# Tuning a helical minibinder against an archaeal redoxin domain

A phenylalanine, seated beside a proline at the start of a helix, marks this site on a redoxin domain-containing protein from Candidatus Helarchaeota archaeon. Around it lie methionines, leucines and many arginines.

Target sequence: MKDKFNMVGMKIPEFTLPNSRGDRVNIQEFMGKKVLLILLRGLMDPFCQAHIVRLAKEIEKFEQLNTEIYAITADRFENARRLELRYAKRKFPIFFDRTREVVKLLHQEVWILRLGRMPAILILDKKGIVQWAYYGDSMRDIPSNKTLFEVIEKISS

Starting binder, 87 residues: QQQEEDEEDDELFEILFKIRAPIFILLEDFMERFQRFLKSENPSPSELSELLRELRLLIRLFKLLYEIQEAIDDEEEEEEEEEEREQ

In silico complex, binder last:
């Protein structure tokens, strides 16, 4: 059961976060587009890094599917900037949640024995309604791009 | 030139991932085994010794990862400085 918090069917809570490019973006600004909302584990995690790399390599496919990436790190600006420059290769910004208020609102789990924060993905339709949720059980438990594309394609454009 | 830089970055990332990922997996596995040891009703001194040896190995491996990351960070700083001088 990967939607551990019954998010599917809920309107995403409103929030605004700063990002690695110096902007502050409210999640509601993406109304009219699908959103791939990602709760990242952290800068030093190689599986988190690999996830960002493969998202960046296929950014054009997400664009073709009218989907924006909203990736959140519960960290400082400097590390969000490093994530964007090193792994996203400037293809999308990384948002940061230094106070951890938004990641708590979105139910990001923290497991010390799993080396900290857990990966999570929410996919929103054009009205901001959660259509799919995946709360990972380990640092490696992150859906493939293929899985994400299959979900996104089933959401009406 | 940009295509060559992208290919070198991809190769470096793949090499680093092949080094870092197994070490993180080893740490995760160690944490589970150590937790089970701490919850054991009859803890074995020889098992504790083995866990401590594994911990010392993990410390050395993460120290190596730290040194690798510092070398990468230094190289990135040099490239940024060169780009600024060329503009």
């Amino acid at each position: 059961m990967k939607d551990k918090f019954n998010m599917v069917g809920m309107k995403i809570p409103e929030f605004t976060l700063p990002n690695s490019r110096g902007d502050r973006v409210n999640i509601q600004e993406f109304m009219g587009k699908k959103v791939l909302l990602i709760l990242l584990r952290g800068l030093m995690d190689p599986f988190c890094q690999a996830h960002i790399v493969r998202l960046a390599k296929e950014i054009e496919k997400f664009e073709q599917l009218n989907t924006e990436i909203y990736a959140i790190t519960a960290d400082r600006f400097e590390n969000a900037r490093r994530l964007e420059l090193r792994y996203a290769k400037r293809k999308f910004p990384i948002f940061f949640d230094r106070t951890r208020e938004v990641v708590k609102l979105l139910h990001q789990e923290v497991w010390i024995l799993r080396l900290g924060r857990m990966p999570a993905i929410l996919i929103l339709d054009k009205k901001g309604i959660v259509q799919w949720a995946y709360y990972g059980d380990s640092m490696r438990d992150i859906p493939s791009n293929k899985t994400l594309f299959e979900v996104i394609e089933k959401i009406s454009s | 030139q940009q295509q060559e830089e992208d290919e070198e970055d991809d190769e470096l990332f793949e090499i680093l991932f092949k080094i870092r990922a197994p070490i993180f997996i080893l740490l995760e596995d160690f944490m589970e085994r150590f937790q089970r040891f701490l919850k054991s009703e009859n803890p074995s001194p020889s098992e504790l010794s083995e866990l401590l040896r594994e911990l010392r190995l993990l410390i050395r491996l993460f120290k190596l990862l730290y040194e690798i990351q510092e070398a990468i960070d230094d190289e990135e700083e040099e490239e940024e400085e060169e780009e600024e001088r060329e503009q």

All structures and binding changes described here were predicted by computation, and none was observed experimentally.

In the starting model, binder helix 1 ran across that phenylalanine, target F47, and on to a loop bearing target L113, R114 and L115. Binder helix 2 formed salt bridges with target R86. Each variant was built on the running best and compared with it, and every mutation was in the binder.

## 1. F13V

Binding was evaluated for F13V, which was predicted to hurt it. On helix 1, F13 had rested against target Q49, A50, V53 and Y87, whereas valine kept only Y87. The short, branched side chain probably lacked the reach to span this patch. The starting design remained the running best.

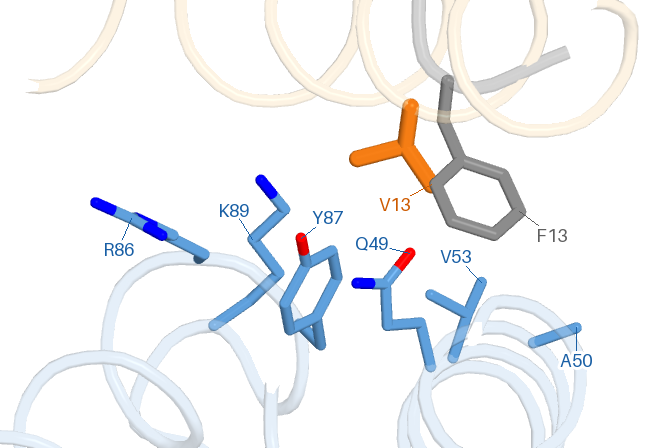
F13V near target Q49, A50, V53 and Y87, with the old side chain gray, the new one orange and target residues blue. Each close-up shows one of several predicted models, with close polar atoms joined by dashes; the text counts only contacts that most of the models share.

## 2. R20W, L27Q and E28Q

Under R20W, L27Q and E28Q, all on helix 1, predicted binding was far worse. R20 had lain against target P46 and hydrogen-bonded to Q49, L27 had touched target L115, and E28 had paired with target R114 and R140 while contacting M139.

The variant could not be placed reliably, so its contacts were unknown. Added bulk, lost hydrophobic surface or lost charge could each have contributed. It was discarded.

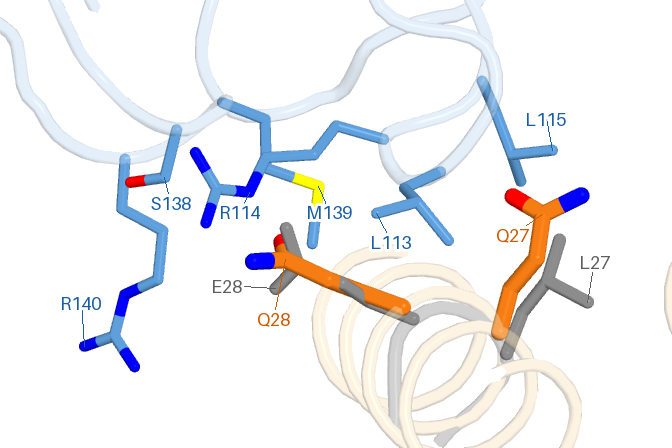
L27Q and E28Q near target R114, L115, M139 and R140.

## 3. M31L

Modelled binding after M31L was about the same. This helix 1 methionine had contacted target L113, and leucine touched both L113 and L115. Either nonpolar side chain appeared to suit the leucine-bearing loop, and the extra contact brought no clear benefit. M31 stayed.

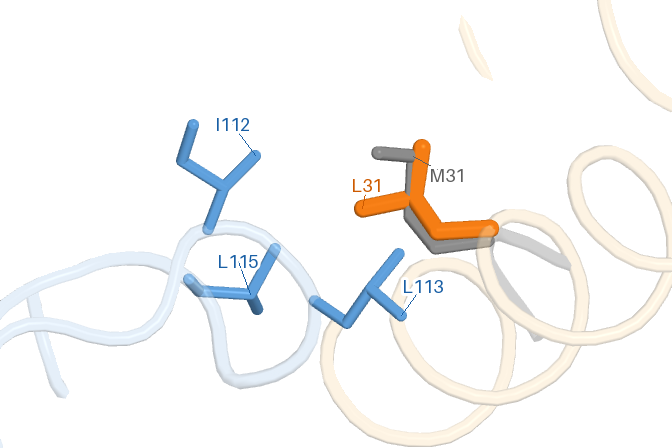
M31L beside target I112, L113 and L115.

## 4. E28I

Compared with the running best, E28I produced looser predicted binding. Isoleucine at this helix 1 position kept the contact with target M139 and added L115, but could not reproduce glutamate's salt bridges to target R114 and R140. Nonpolar packing seemed a poor trade for a negative charge between arginines, so E28 was retained.

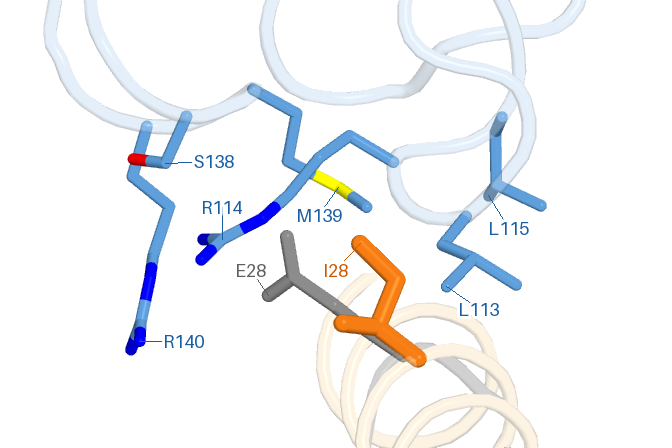
E28I among target R114, L115, M139 and R140.

## 5. E32F

E32F was evaluated and predicted to help binding. A turn further along helix 1, E32 had formed a salt bridge with target R114. Phenylalanine instead lay against both R114 and L113. An aromatic ring can cover a leucine and the flank of an arginine together, which plausibly outweighed the lost charge pair.

Elsewhere, binder F24 gained target M44 and binder E28 gained L115, while binder E76 lost its salt bridge to R86. This variant became the running best.

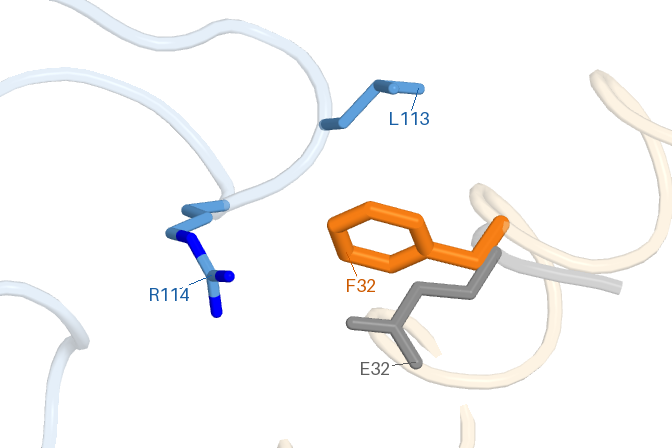
E32F against target L113 and R114.

## 6. A21M

With A21M, computed binding was much worse. A21, in the middle of helix 1, had sat directly against target F47, and methionine yielded no trustworthy bound structure. Alanine's methyl group probably let the helix approach the ring closely, leaving no room for a longer side chain. A21 was kept.

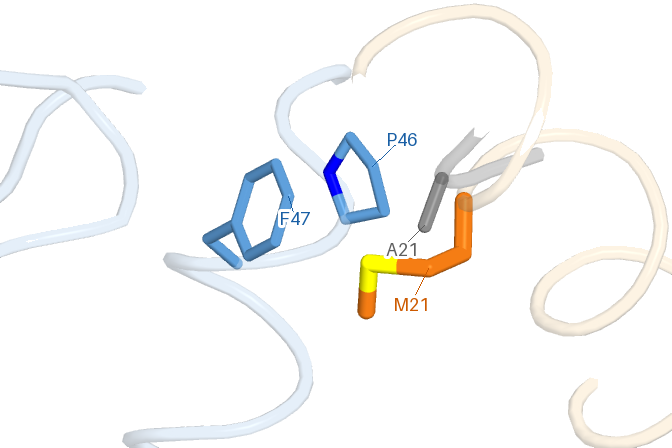
A21M facing target P46 and F47.

## 7. D73L

Predicted binding after D73L was weaker. On helix 2, aspartate's salt bridge to target R86 gave way to leucine packing on R86 and Y87.

Helix 1 contacts shifted too. Binder R20 gained hydrogen bonding to the target M44 backbone and Q49, and binder F24 moved from M44 to L115. However, binder D9 lost its pairing with K89, and binder I25 left M139. The lost charge pairs may have cost more than the new contacts returned. The mutation was not adopted here.

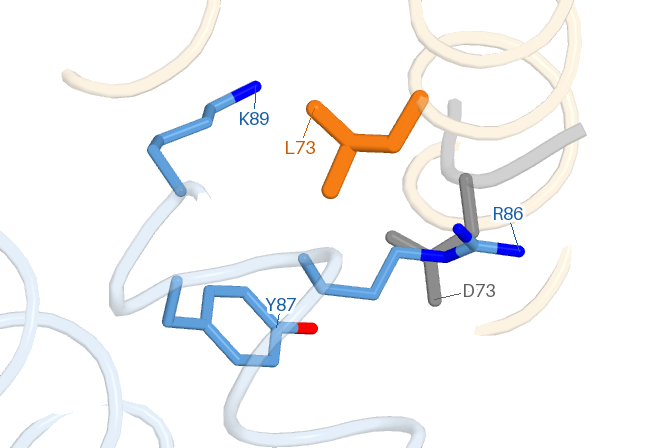
D73L near target R86, Y87 and K89, with the old binder laid onto the new pose.

## 8. A21L

Relative to the running best, A21L gave far looser predicted binding. Where alanine on helix 1 had met target F47, leucine left the binder without a dependable placement. Like methionine, it was chemically suited to an aromatic neighbor, which pointed to size as the problem. It was dropped.

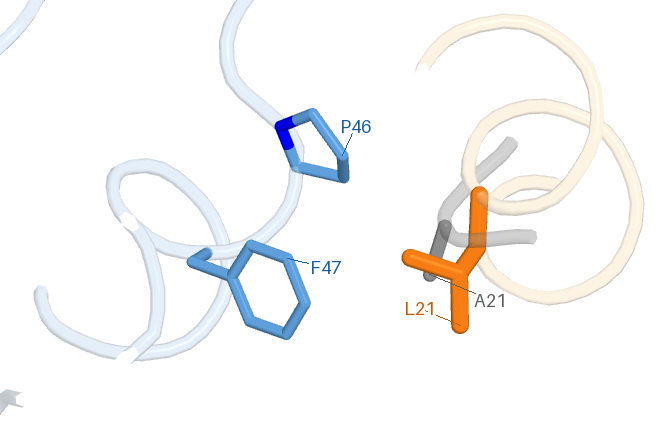
A21L next to target P46 and F47.

## 9. F13Q, Q35H and D73L

Together, F13Q, Q35H and D73L were predicted to improve binding. On helix 1, Q13 gave up target Q49 and A50 but, unlike valine, still reached V53 as well as Y87. H35 touched target L113, as glutamine had.

On helix 2, L73 replaced the salt bridge to target R86 with packing against L43, M44, R82 and R86. Binder Y66 gained M44 as binder F24 lost it, and binder R20 hydrogen-bonded to the M44 backbone and Q49.

D73L alone had been unfavorable, but here leucine occupied a different, more nonpolar patch. That suggested its value depended on how helix 2 settled, although no single mutation could take the credit. All three entered the running best.

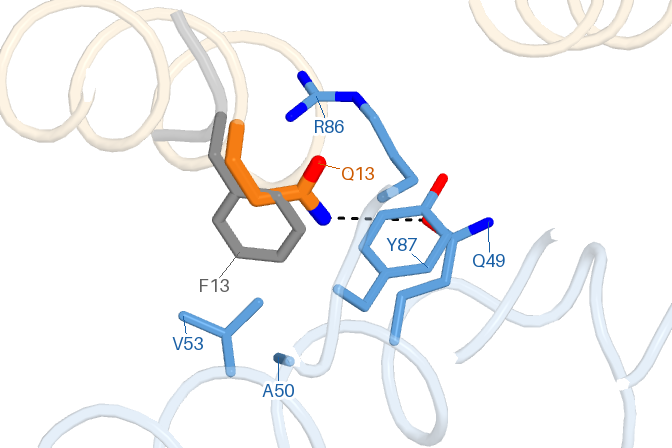
F13Q near target Q49, A50, V53 and Y87.

## 10. A21R

Under A21R, modelled binding was far poorer, and no reliable complex emerged. Arginine can stack on aromatic rings, but it apparently fitted no better than methionine or leucine where helix 1 crossed target F47. Crowding was the simplest explanation for all three, and alanine remained.

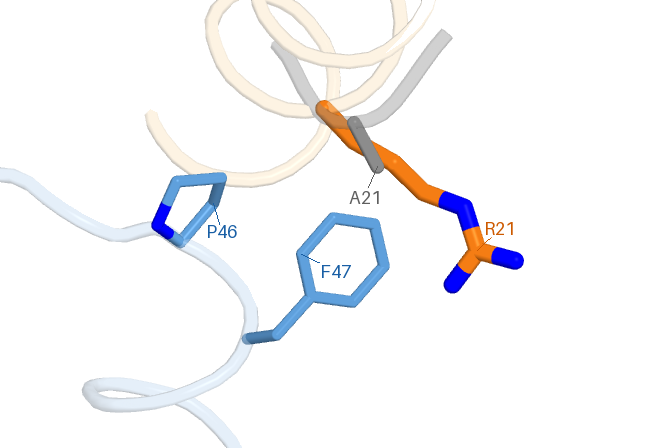
A21R opposite target P46 and F47.

## 11. D6K, R20M and E76M

Binding after D6K, R20M and E76M was predicted to be weaker. Position 6, early in helix 1, had no lasting target contact with either residue. Further along, M20 kept target P46 but lost arginine's hydrogen bonds to Q49 and the M44 backbone. On helix 2, E76 had rested on target L85, whereas M76 only grazed K89.

Binder Q13 and F24 picked up contacts, but binder Q69 and E70 left target M44, and Q69 lost its hydrogen bond to Y87. Fewer polar anchors offered a plausible, unisolated cause. The running best stood.

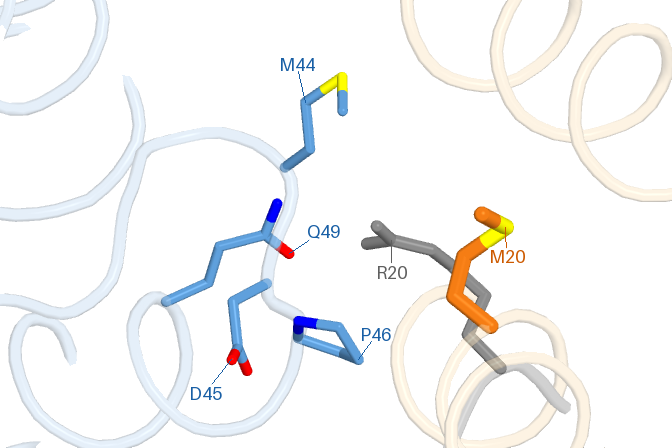
R20M beside target M44, D45, P46 and Q49.

## 12. F24N

Against the running best, F24N produced much looser computed binding. Asparagine on helix 1 still touched target P46 and M139, but a small polar amide would cover these nonpolar residues less well than a ring. The effect extended to helix 2, where binder E70 lost target M44 and binder L73 lost L43 and M44. F24 was preserved.

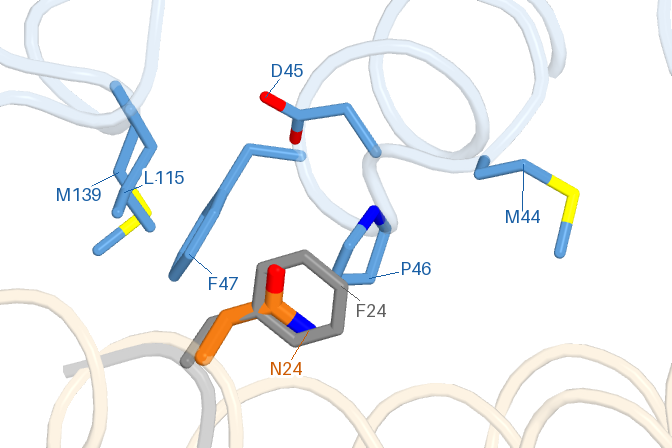
F24N near target M44, P46, F47 and M139.

## 13. D9K, L73M and E77S

D9K, L73M and E77S were evaluated together and predicted to hurt binding badly. D9 on helix 1 had paired with target K89, and E77 on helix 2 with target R82. Neither replacement held a steady contact. M73 kept target R86 but lost L43, M44 and R82.

Binder E76 regained its salt bridge to R86, yet binder Y66 and E70 left M44, and binder Q69 no longer bonded to Y87. Poorer charge matching and thinner packing probably both mattered. None was carried forward.

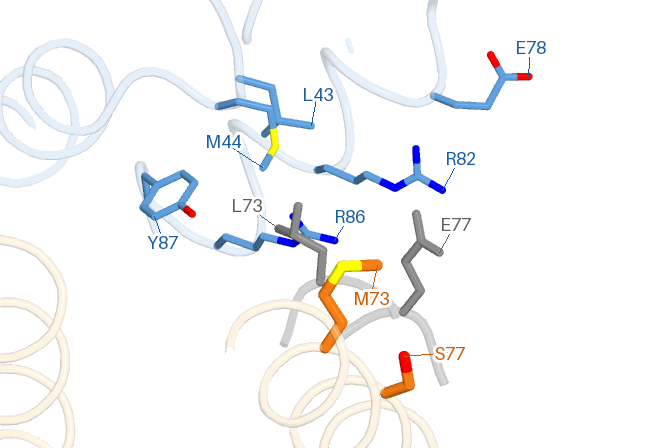
L73M and E77S near target L43, M44, R82 and R86.

## 14. I19E, Y66N and Q69L

Under I19E, Y66N and Q69L, expected binding was far worse. Position 19 on helix 1 made no persistent target contact before or after. On helix 2, N66 still touched target M44, as tyrosine had. Q69 had contacted M44 and hydrogen-bonded to Y87, but leucine, whose side chain cannot form that bond, merely brushed Y87.

Nearby, binder E70 lost its salt bridge to R82, I72 left R86 and L73 left M44. New contacts from binder F24 to D45 and binder E84 to R90 evidently did not compensate. Helix 2 appeared to have loosened, though the responsible mutation was unclear. The variant was set aside.

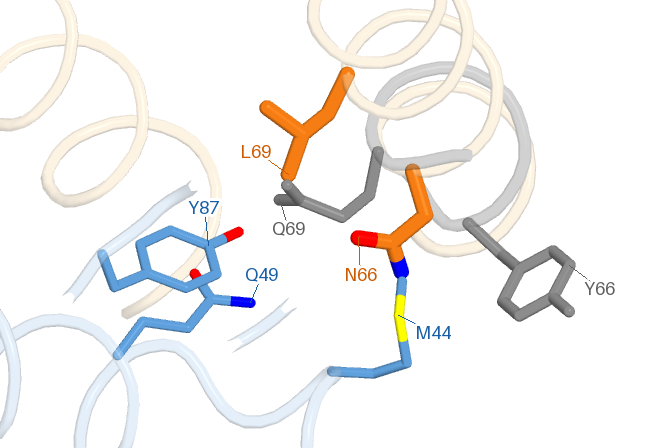
Y66N and Q69L near target M44, Q49 and Y87.

## 15. F24Y

Predicted binding after F24Y was essentially unchanged. Tyrosine preserved helix 1's packing on target P46 and M139 and added a hydrogen bond to the M44 backbone. Taken with F24N, this suggested that the ring mattered, while the hydroxyl may only have repaid the cost of leaving water. F24 stayed.

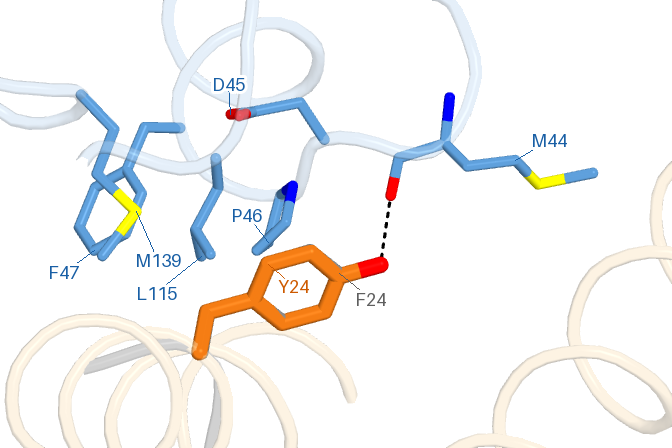
F24Y near target M44, D45, P46 and M139.

## 16. L12I, L27A and Y66G

Compared with the running best, L12I, L27A and Y66G produced roughly equivalent modelled binding. On helix 1, position 12 only skimmed target R86 with either residue, and A27 still touched target L115. On helix 2, G66 lost tyrosine's contact with target M44. Large side chains at 27 and 66 therefore seemed dispensable, unless opposing effects cancelled. The running best was unchanged.

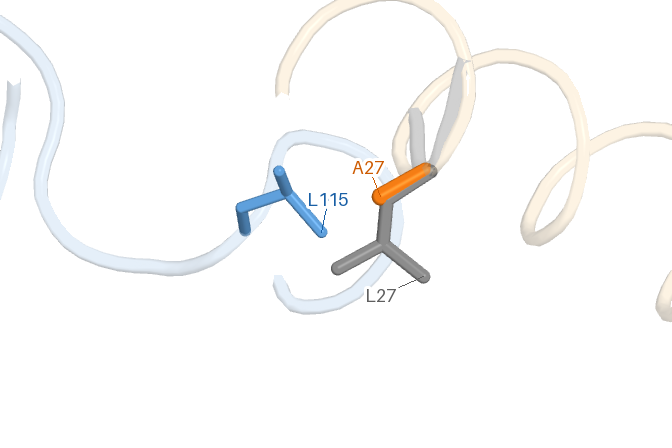
L27A beside target L115.

## 17. Q13Y, F17V and F24Y

Q13Y, F17V and F24Y, all on helix 1, were predicted to harm binding severely. Y13 kept target Y87 but lost V53. F17 had covered target P46, F47 and A50, whereas valine reached only P46. Y24 retained P46 and M139 and added D45.

Binder D9 lost K89, and binder Q69 and E70 left M44, despite new contacts from binder F62, E70 and L73. Because F24Y alone had been neutral, suspicion fell on the other mutations, especially the uncovering of F47 by F17V. The variant was not kept.

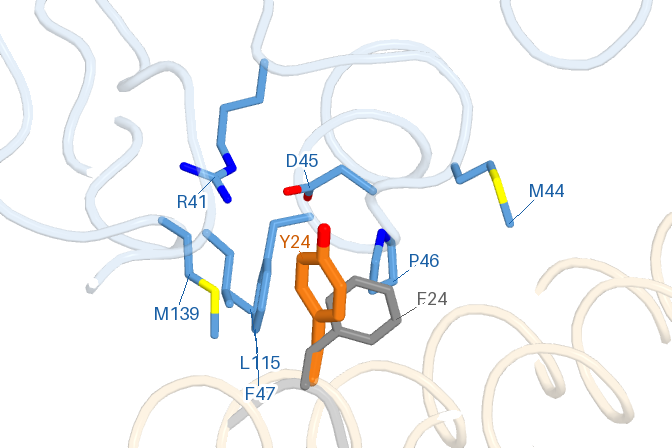
F24Y near target M44, D45, P46 and M139.

## What the target asked of a binder

The overall best was variant 9, carrying F13Q, E32F, Q35H and D73L. It was predicted to bind far better than the starting design, with a confidently modelled interface.

Final binder: QQQEEDEEDDELQEILFKIRAPIFILLEDFMFRFHRFLKSENPSPSELSELLRELRLLIRLFKLLYEIQEAILDEEEEEEEEEEREQ

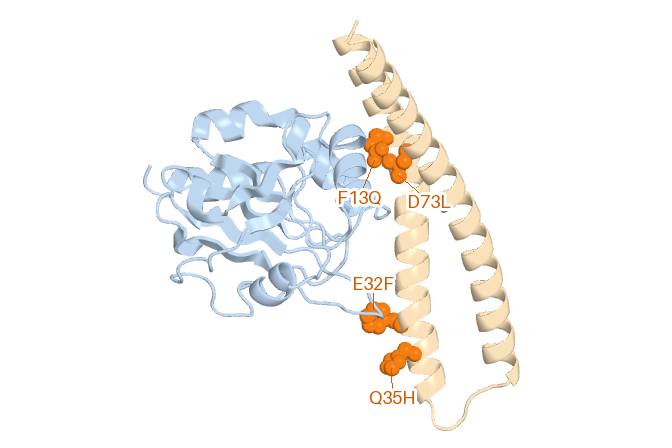
The whole final complex, with the target pale blue, the binder pale orange and side chains that differ from the start as orange spheres.

At the center, the predictions favored a small binder residue, A21, against target F47, flanked by aromatic rings. Phenylalanine or tyrosine served at 24, and F17 appeared important, though it was never changed alone. At the target's L113 loop, they favored phenylalanine at 32 and accepted methionine or leucine at 31. Glutamate outperformed isoleucine at 28, although the final model showed it packing on R114, L115 and M139 without its original salt bridges.

Evidence from combined mutations, and so less certain, favored a position 13 side chain that reached target V53, hydrogen bonding from binder R20 and Q69, and binder L73 seated against target L43 and M44. It also favored acidic binder residues such as D9 and E77 opposite target K89 and R82.

The predictions argued against bulk at 21, a small polar residue at 24, valine at 13, and combinations that drew helix 2 away from target M44.